Mutating a minibinder against a Sphingomonas Rap1a-domain protein

The target is a Rap1a immunity protein domain-containing protein from an unclassified Sphingomonas.

Target sequence: MSVGTFLTRADALKAQGIGAMLSPEFAALRDEAKAATRQLRAEDEARRAAGKRPIACVPEGSSVGIMKMLDGLNALSPAEKKQPLKDGYARVLAKRYPCG

Starting binder sequence: SVEEERRELLRILREALEDGEGREEEIVRRFERVARRLLRRGEAYRREVLRAVDALLFILKSEPARRALEAFREEVLS

The two are predicted to dock like this:
Amino acid sequence: MSVGTFLTRADALKAQGIGAMLSPEFAALRDEAKAATRQLRAEDEARRAAGKRPIACVPEGSSVGIMKMLDGLNALSPAEKKQPLKDGYARVLAKRYPCG
Amino acid sequence: SVEEERRELLRILREALEDGEGREEEIVRRFERVARRLLRRGEAYRREVLRAVDALLFILKSEPARRALEAFREEVLS
């Protein structure tokens, strides 16, 4: 799923109101977001194990809430919005929590 | 009534999403009380409660709040 498709589906759910959080459509988007986070976590772990710079430097105990992640994804360029969701997540996290 | 309990569940989800920072353990306690009342009305509400649990787990950041809610989830599934 691209960043752009994810944002379009998220906007449709927001337009339905808070009750949409109980819908199968929300569950599908939640699962996409969780998969992107898991993939990034695994990649960062592999980079650290290899002595490489991680994708982002998130302070211990810090997290990006879903609303702030959506804001970050919306601010991406049209070209970036064509990329896979995990790459959009990576760019938002790298901007918010740079490693130097 | 069922409708009131459903409205309170949604209010709790909105509160967690928009204004939950620093209050997540209290939010979970309120959620569990309402969810238990809804479950006592009938097994037909079990799926709705579980969907609300999974939505709330997606929102929550506090580890103590998440642990409490995961324990509740297991109670509902048993």

All structures and binding outcomes here are computed predictions, not measurements.

Step 1. What does K61R/E70R do to the starting design? Binder Lys61, in a loop, grazes target Ser63, while Glu70 in helix 4 makes no lasting contact. Result: it ranks better and becomes the current lead. Arg61 brushes target Ser63, Val64 and Gly65, Arg70 stays clear, and binder Leu13 gains target Leu22. Arginine's broad tip may suit this target loop, though either mutation could be responsible.

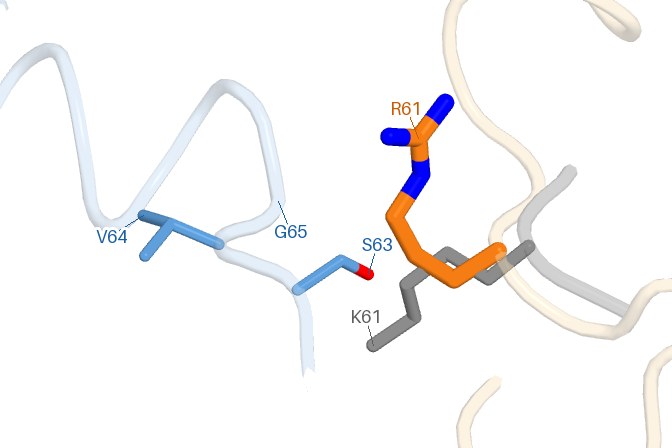
K61R beside target Ser63, Val64 and Gly65, with the old side chain gray, the new one orange and target residues blue. Each close-up shows one of several predicted models, with close polar atoms joined by dashes; some don't hold up in repeat predictions, and the text doesn't count them.

Step 2. How does L13I/E21R compare with the current lead? Binder Leu13 in helix 1 rests against target Ile18 and Leu22, and loop residue Glu21 just reaches target Lys68. Result: the pair ranks worse. Ile13 meets target Met21 instead, and Arg21 has no stable partner. Isoleucine's earlier branch may fit less well, and arginine forfeits any attraction to Lys68.

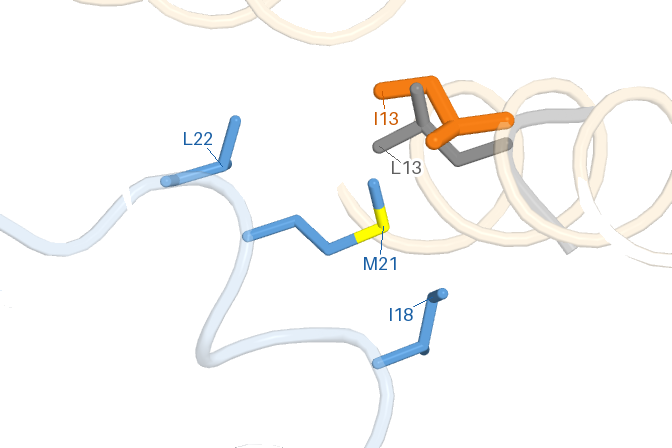
L13I with target Ile18, Met21 and Leu22.

Step 3. What happens with R51Q/R61H? Binder Arg51 in helix 3 lies against target Leu22 and Pro24, and Arg61 skims target Ser63 to Gly65. Result: this ranks far worse. Gln51 only grazes Leu22, which binder Leu13 loses. His61 makes a backbone hydrogen bond to Ser63 and meets target Gly65 and Lys68, while binder Glu21 forms a salt bridge with Lys68. These gains apparently cannot offset thinner cover of Leu22.

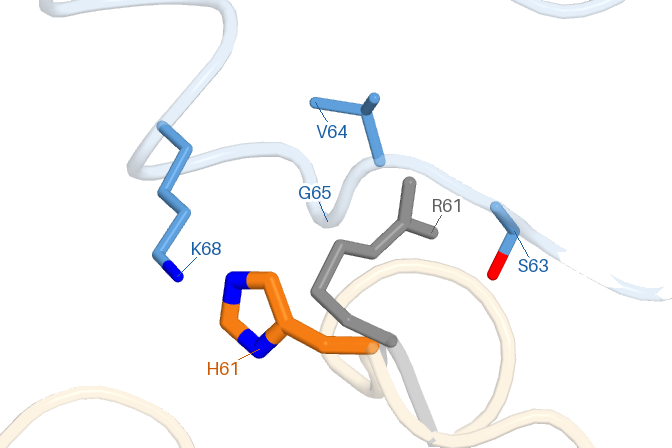
R61H with target Ser63, Val64, Gly65 and Lys68, the old binder overlaid on the new pose.

Step 4. What about D54Q/A55Q in helix 3? Binder Asp54 lightly touches target Arg30, and Ala55 sits against target Met21. Result: the design ranks far worse, with no reliable binding pose. Glutamine may be too large and polar for alanine's spot, and replacing Asp54 removes a negative charge near Arg30.

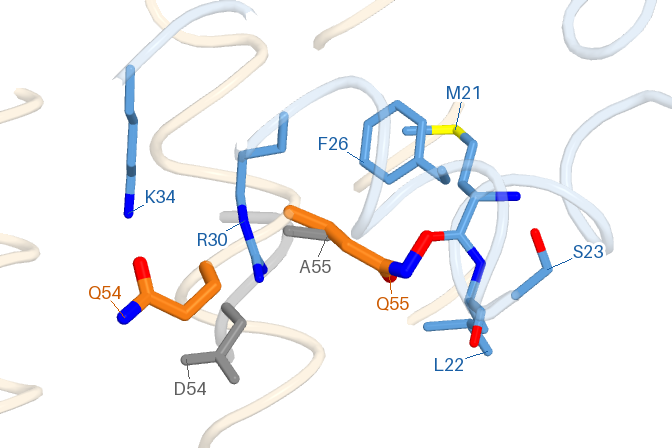
A55Q and D54Q near target Met21, Phe26, Arg30 and Lys34.

Step 5. How does R51K/F58L fare? Binder Arg51 covers target Leu22 and Pro24, while Phe58 in helix 3 nestles among target Phe26, Arg30, Ala33 and Ile66. Result: it ranks far worse, and the binder's placement is uncertain. Lysine keeps the charge and leucine stays hydrophobic, so the shape of the arginine, the aromatic ring or both probably matters.

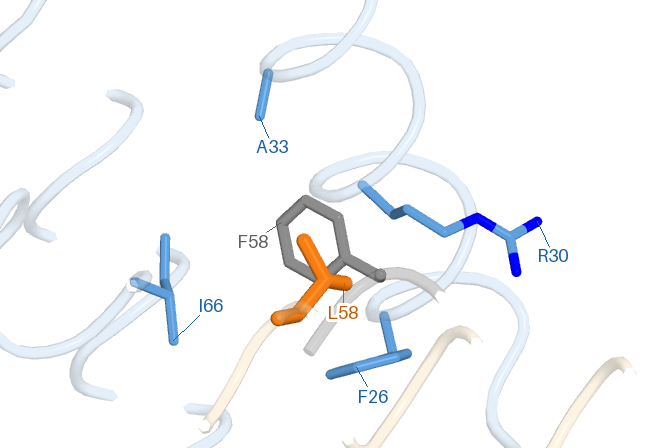
F58L among target Phe26, Arg30, Ala33 and Ile66.

Step 6. What comes of L10W/I59V? Binder Leu10 in helix 1 contacts target Ile18 and Leu22, and Ile59 in helix 3 contacts target Met21. Result: the pair ranks far worse and yields no dependable complex. Tryptophan may crowd the target helix, while valine removes just a methyl group, but this step cannot separate them.

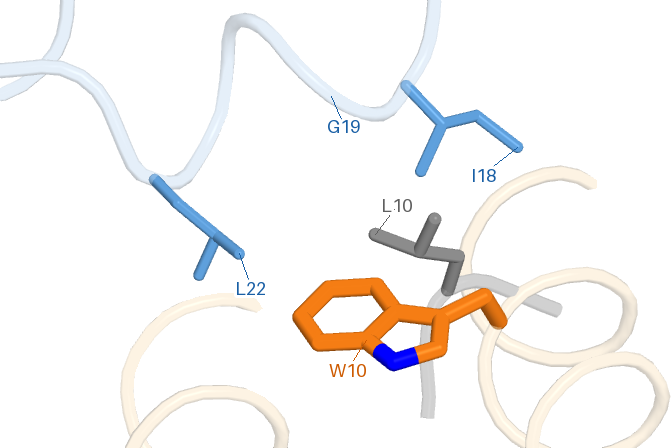
L10W beside target Ile18, Gly19 and Leu22.

Step 7. Where does L10M/R61V land? Binder Leu10 spans target Ile18 and Leu22, and Arg61 lightly meets the target's Ser63 loop. Result: it ranks worse. Met10 keeps only Leu22, which binder Leu13 and Arg51 both lose, and Val61 makes a backbone hydrogen bond to Ser63. Looser hydrophobic packing seems to outweigh that bond.

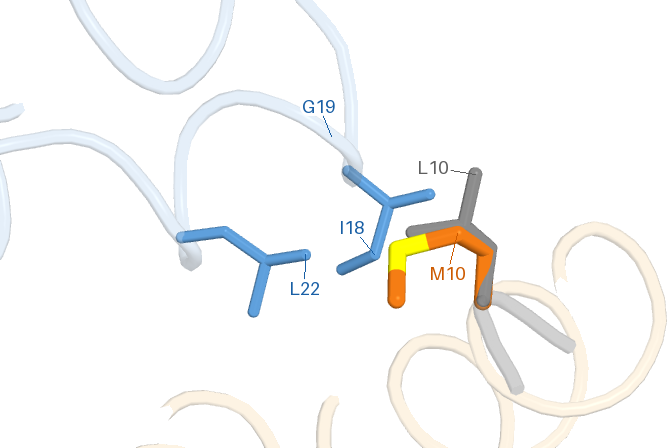
L10M beside target Ile18, Gly19 and Leu22.

Step 8. What is the effect of L17A/R51E? Binder Leu17 in helix 1 leans on target Met67, and Arg51 on target Leu22 and Pro24. Result: the mutant ranks far worse, without a trustworthy pose. Alanine probably leaves a gap by Met67, and glutamate puts a shorter, negative side chain against a nonpolar patch.

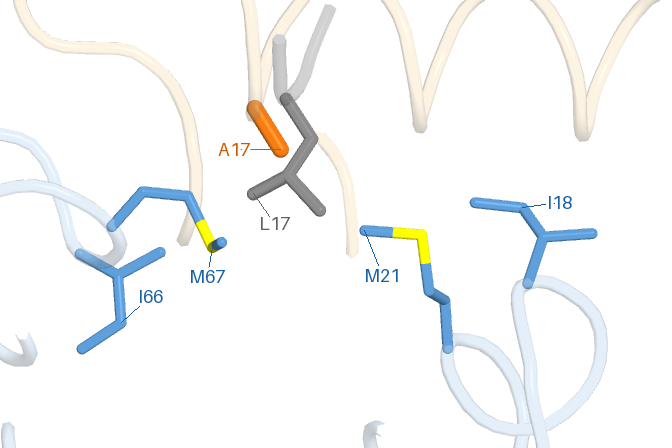
L17A near target Ile18, Met21, Ile66 and Met67.

Step 9. How do the tyrosines of D54Y/F58Y perform? Binder Asp54 grazes target Arg30, and Phe58 fills the pocket between target Phe26, Arg30, Ala33 and Ile66. Result: the design ranks far worse and cannot be placed with confidence. The pocket may lack room or a partner for a hydroxyl, though the bulk and lost charge at 54 could also explain it.

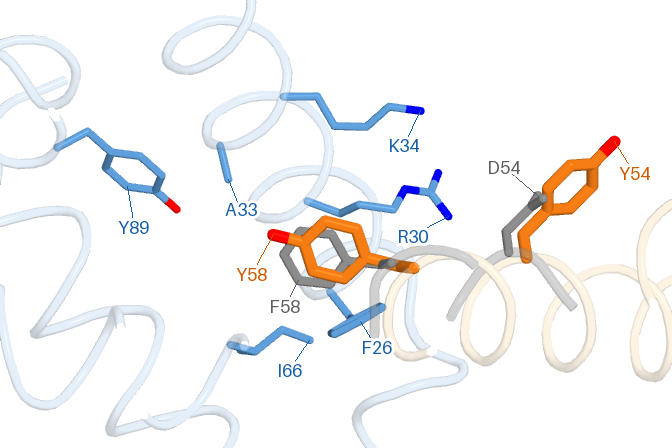
F58Y and D54Y near target Phe26, Arg30, Ala33, Lys34, Ile66 and Tyr89.

Step 10. What do aromatic rings do in L13Y/L17F? Binder Leu13 touches target Ile18 and Leu22, and Leu17 touches target Met67. Result: this ranks far worse, leaving the binding mode unresolved. Rigid rings on successive helical turns may overfill the space the leucines occupy.

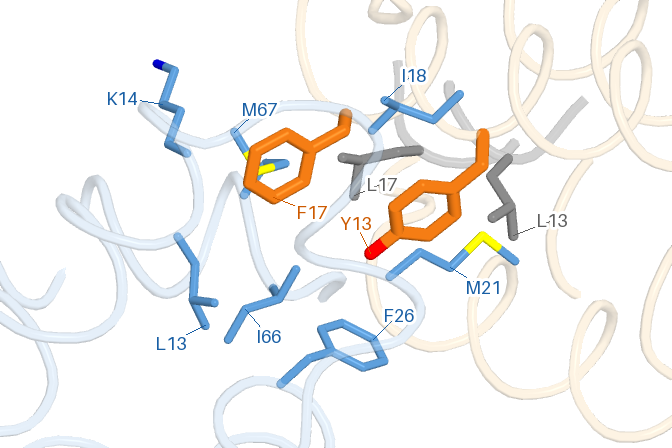
L17F and L13Y near target Ile18, Met21, Phe26, Ile66 and Met67.

Step 11. What follows from R14E/R61M? Binder Arg14 in helix 1 lies along target Ile18, and Arg61 brushes the target's Ser63 loop. Result: the pair ranks far worse. Glu14 still touches Ile18 and Met61 settles on target Gly65, but binder Leu13 and Arg51 lose target Leu22. That loss may matter, as may the shift toward negative charge.

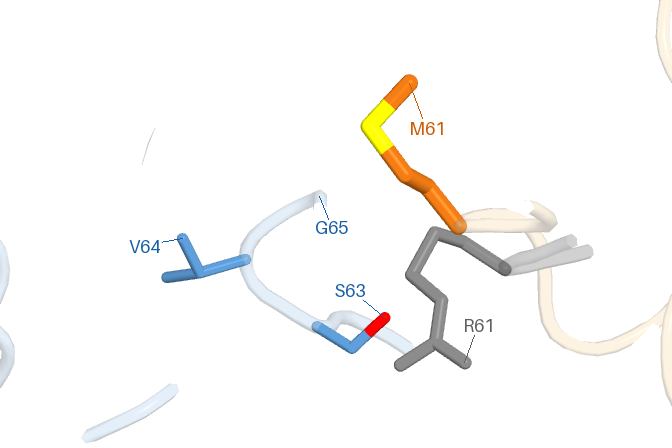
R61M beside target Ser63, Val64 and Gly65.

Step 12. How does L17M/R51W rank? Binder Leu17 contacts target Met67, and Arg51 stretches across target Leu22 and Pro24. Result: it ranks far worse, and no convincing pose emerges. Both new residues are hydrophobic, which suggests that nonpolar surface without the matching shape is not enough.

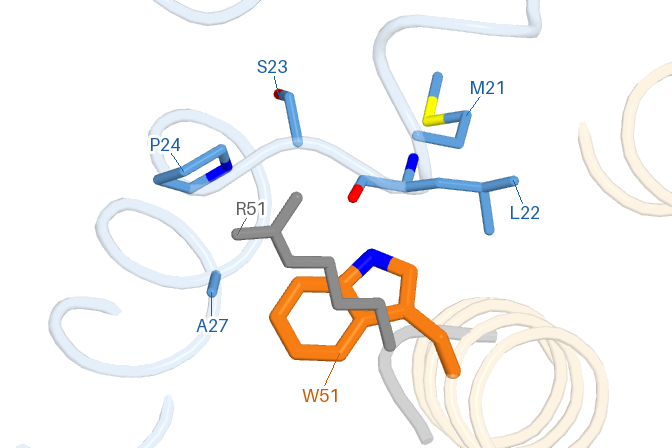
R51W near target Met21, Leu22, Ser23, Pro24 and Ala27.

Step 13. What does A35G/V53I change? Neither binder Ala35 in helix 2 nor Val53 in helix 3 touches the target consistently. Result: the design ranks better and becomes the current lead. Both new residues stay off the target, while binder Leu13 gains target Met21. The binder's helices may settle differently, but the contacts offer no clear explanation.

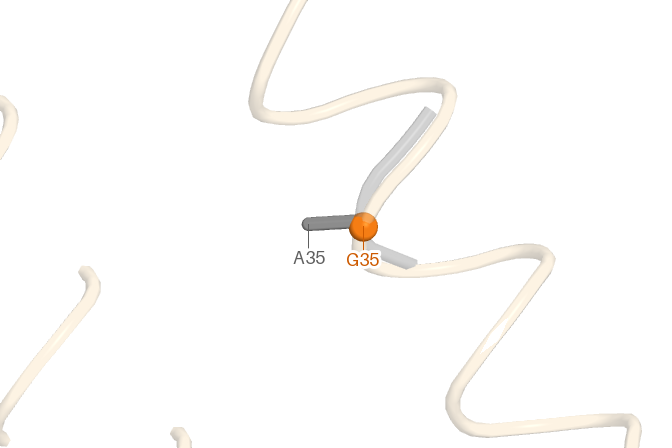
A35G, with no target residue close enough to be drawn.

Step 14. What happens when L9V/L10V shortens neighbors in helix 1? Binder Leu9 grazes target Leu22, and Leu10 rests on target Ile18. Result: this ranks far worse. Val10 keeps Ile18, but Val9 loses touch. Binder Leu13 loses Ile18, Glu48 loses Leu22, and Arg51 loses a hydrogen bond to Leu22's backbone. Valine's shorter reach may unsettle the whole patch.

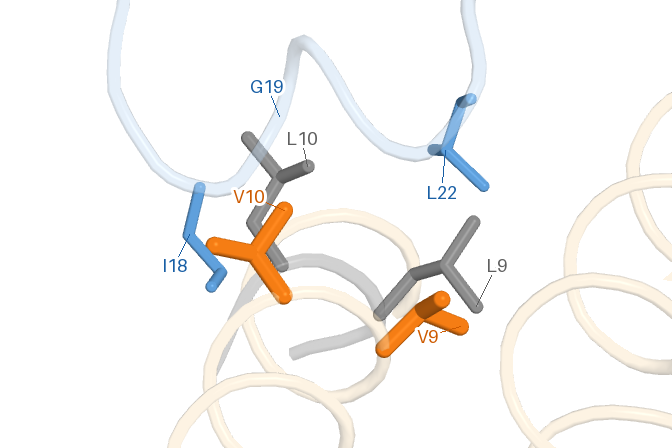
L10V and L9V beside target Ile18, Gly19 and Leu22.

Step 15. How does R51M/I59M compare? Binder Arg51 hydrogen-bonds to the backbone of target Leu22 and lies against Leu22 and Pro24, while Ile59 meets target Met21. Result: it ranks worse. Met51 contacts target Leu22 and Ser23, and Met59 keeps Met21, which binder Ala55 loses. Methionine's side chain cannot donate arginine's hydrogen bond, a plausible part of the cost.

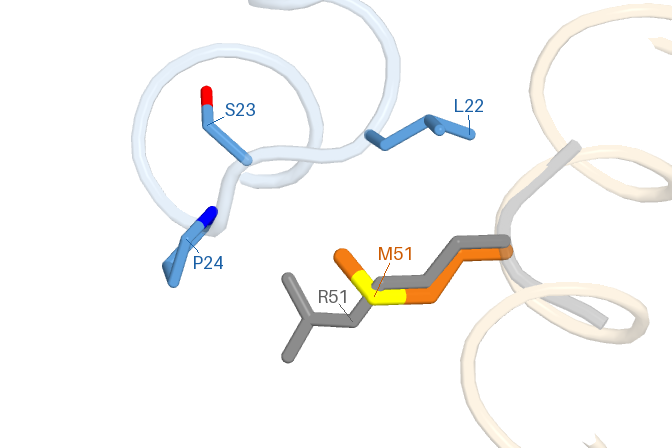
R51M beside target Leu22, Ser23 and Pro24.

Step 16. What about E48T/I59V in helix 3? Binder Glu48 presses against target Leu22, and Ile59 against target Met21. Result: the pair ranks better and becomes the current lead. Thr48 only skims Leu22, Val59 shifts to target Ile66, and binder Leu13 loses target Ile18. Smaller side chains may seat the helix more comfortably, though neither earns separate credit. I59V also appears in step 6, making L10W the likelier culprit there.

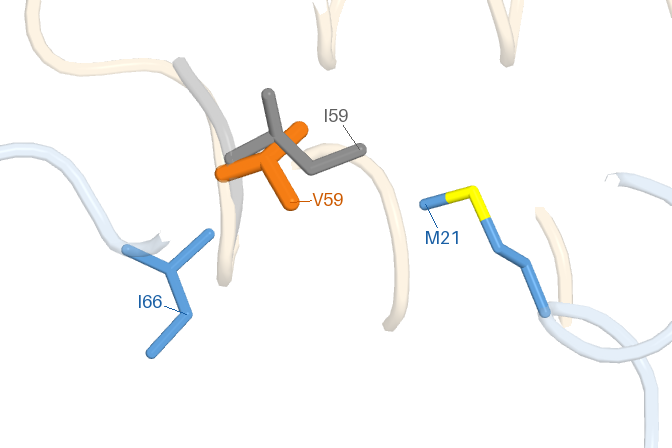
I59V with target Met21 and Ile66.

Step 17. How does A52F/F58L fare? Binder Ala52 in helix 3 just reaches target Leu22, and Phe58 occupies the pocket by target Phe26 and Ile66. Result: the mutant ranks far worse, with no credible docking. As in step 5, leucine may underfill the pocket, although Phe52 could also crowd Leu22.

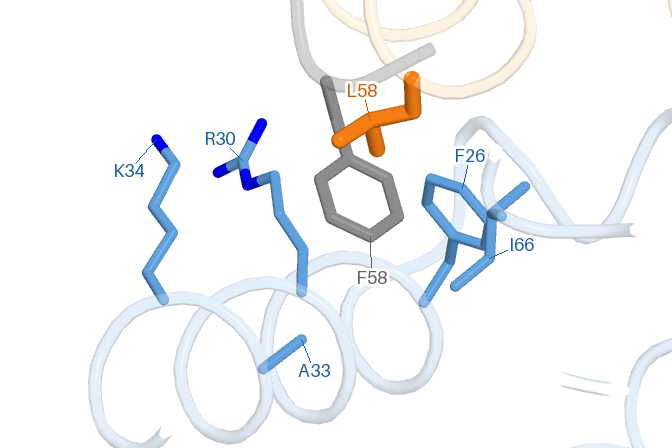
F58L among target Phe26, Arg30, Ala33, Lys34 and Ile66.

Step 18. What does L17G/R61Y bring? Binder Leu17 bridges target Met21 and Met67, and Arg61 skims target Ser63 to Gly65. Result: it ranks far worse, and the pose is again uncertain. Glycine removes the side chain between the methionines and may weaken helix 1, while tyrosine's share is unknown.

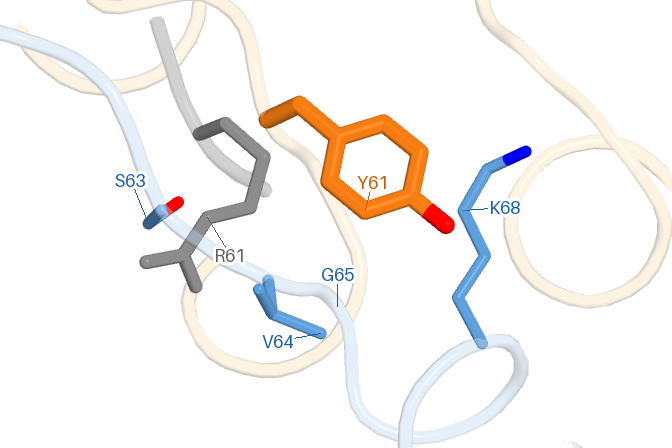
R61Y beside target Ser63, Val64, Gly65 and Lys68.

The best design overall comes from step 16 and carries A35G/E48T/V53I/I59V/K61R/E70R. It ranks far better than the start, and its interface is predicted with confidence.

Final binder sequence: SVEEERRELLRILREALEDGEGREEEIVRRFERVGRRLLRRGEAYRRTVLRAIDALLFVLRSEPARRALRAFREEVLS

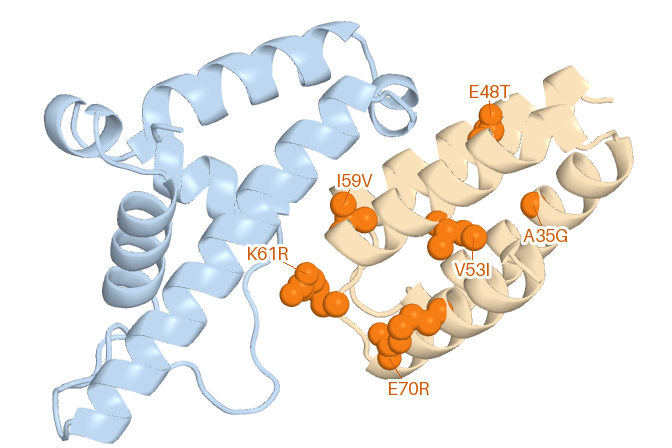
The final complex, with the target pale blue, the binder pale orange and side chains that differ from the start as orange spheres.

The predictions favor a closely fitted, largely hydrophobic interface, though paired mutations make each preference an inference. On binder helix 1, they favor leucines at 10, 13 and 17, covering target Ile18, Met21, Leu22 and Met67, with Arg14 along Ile18. On helix 3, they favor Arg51 to cover target Leu22 and Pro24 and hydrogen-bond to Leu22's backbone, a small Ala55 against target Met21 and Phe26, and Phe58 among target Phe26, Arg30, Ala33 and Ile66. Valine fits at 59 beside Ile66, and arginine suits 61 despite its light contact.

Designs rank worse when these helix 1 leucines are enlarged, shortened or reshaped, when Arg51, Ala55 or Phe58 is replaced, or when Arg14 becomes acidic. New contacts at the target's Ser63 loop do not rescue designs that loosen their hold on Leu22. The gains come from mostly modest changes at the rim or away from the target, with the central side chains kept.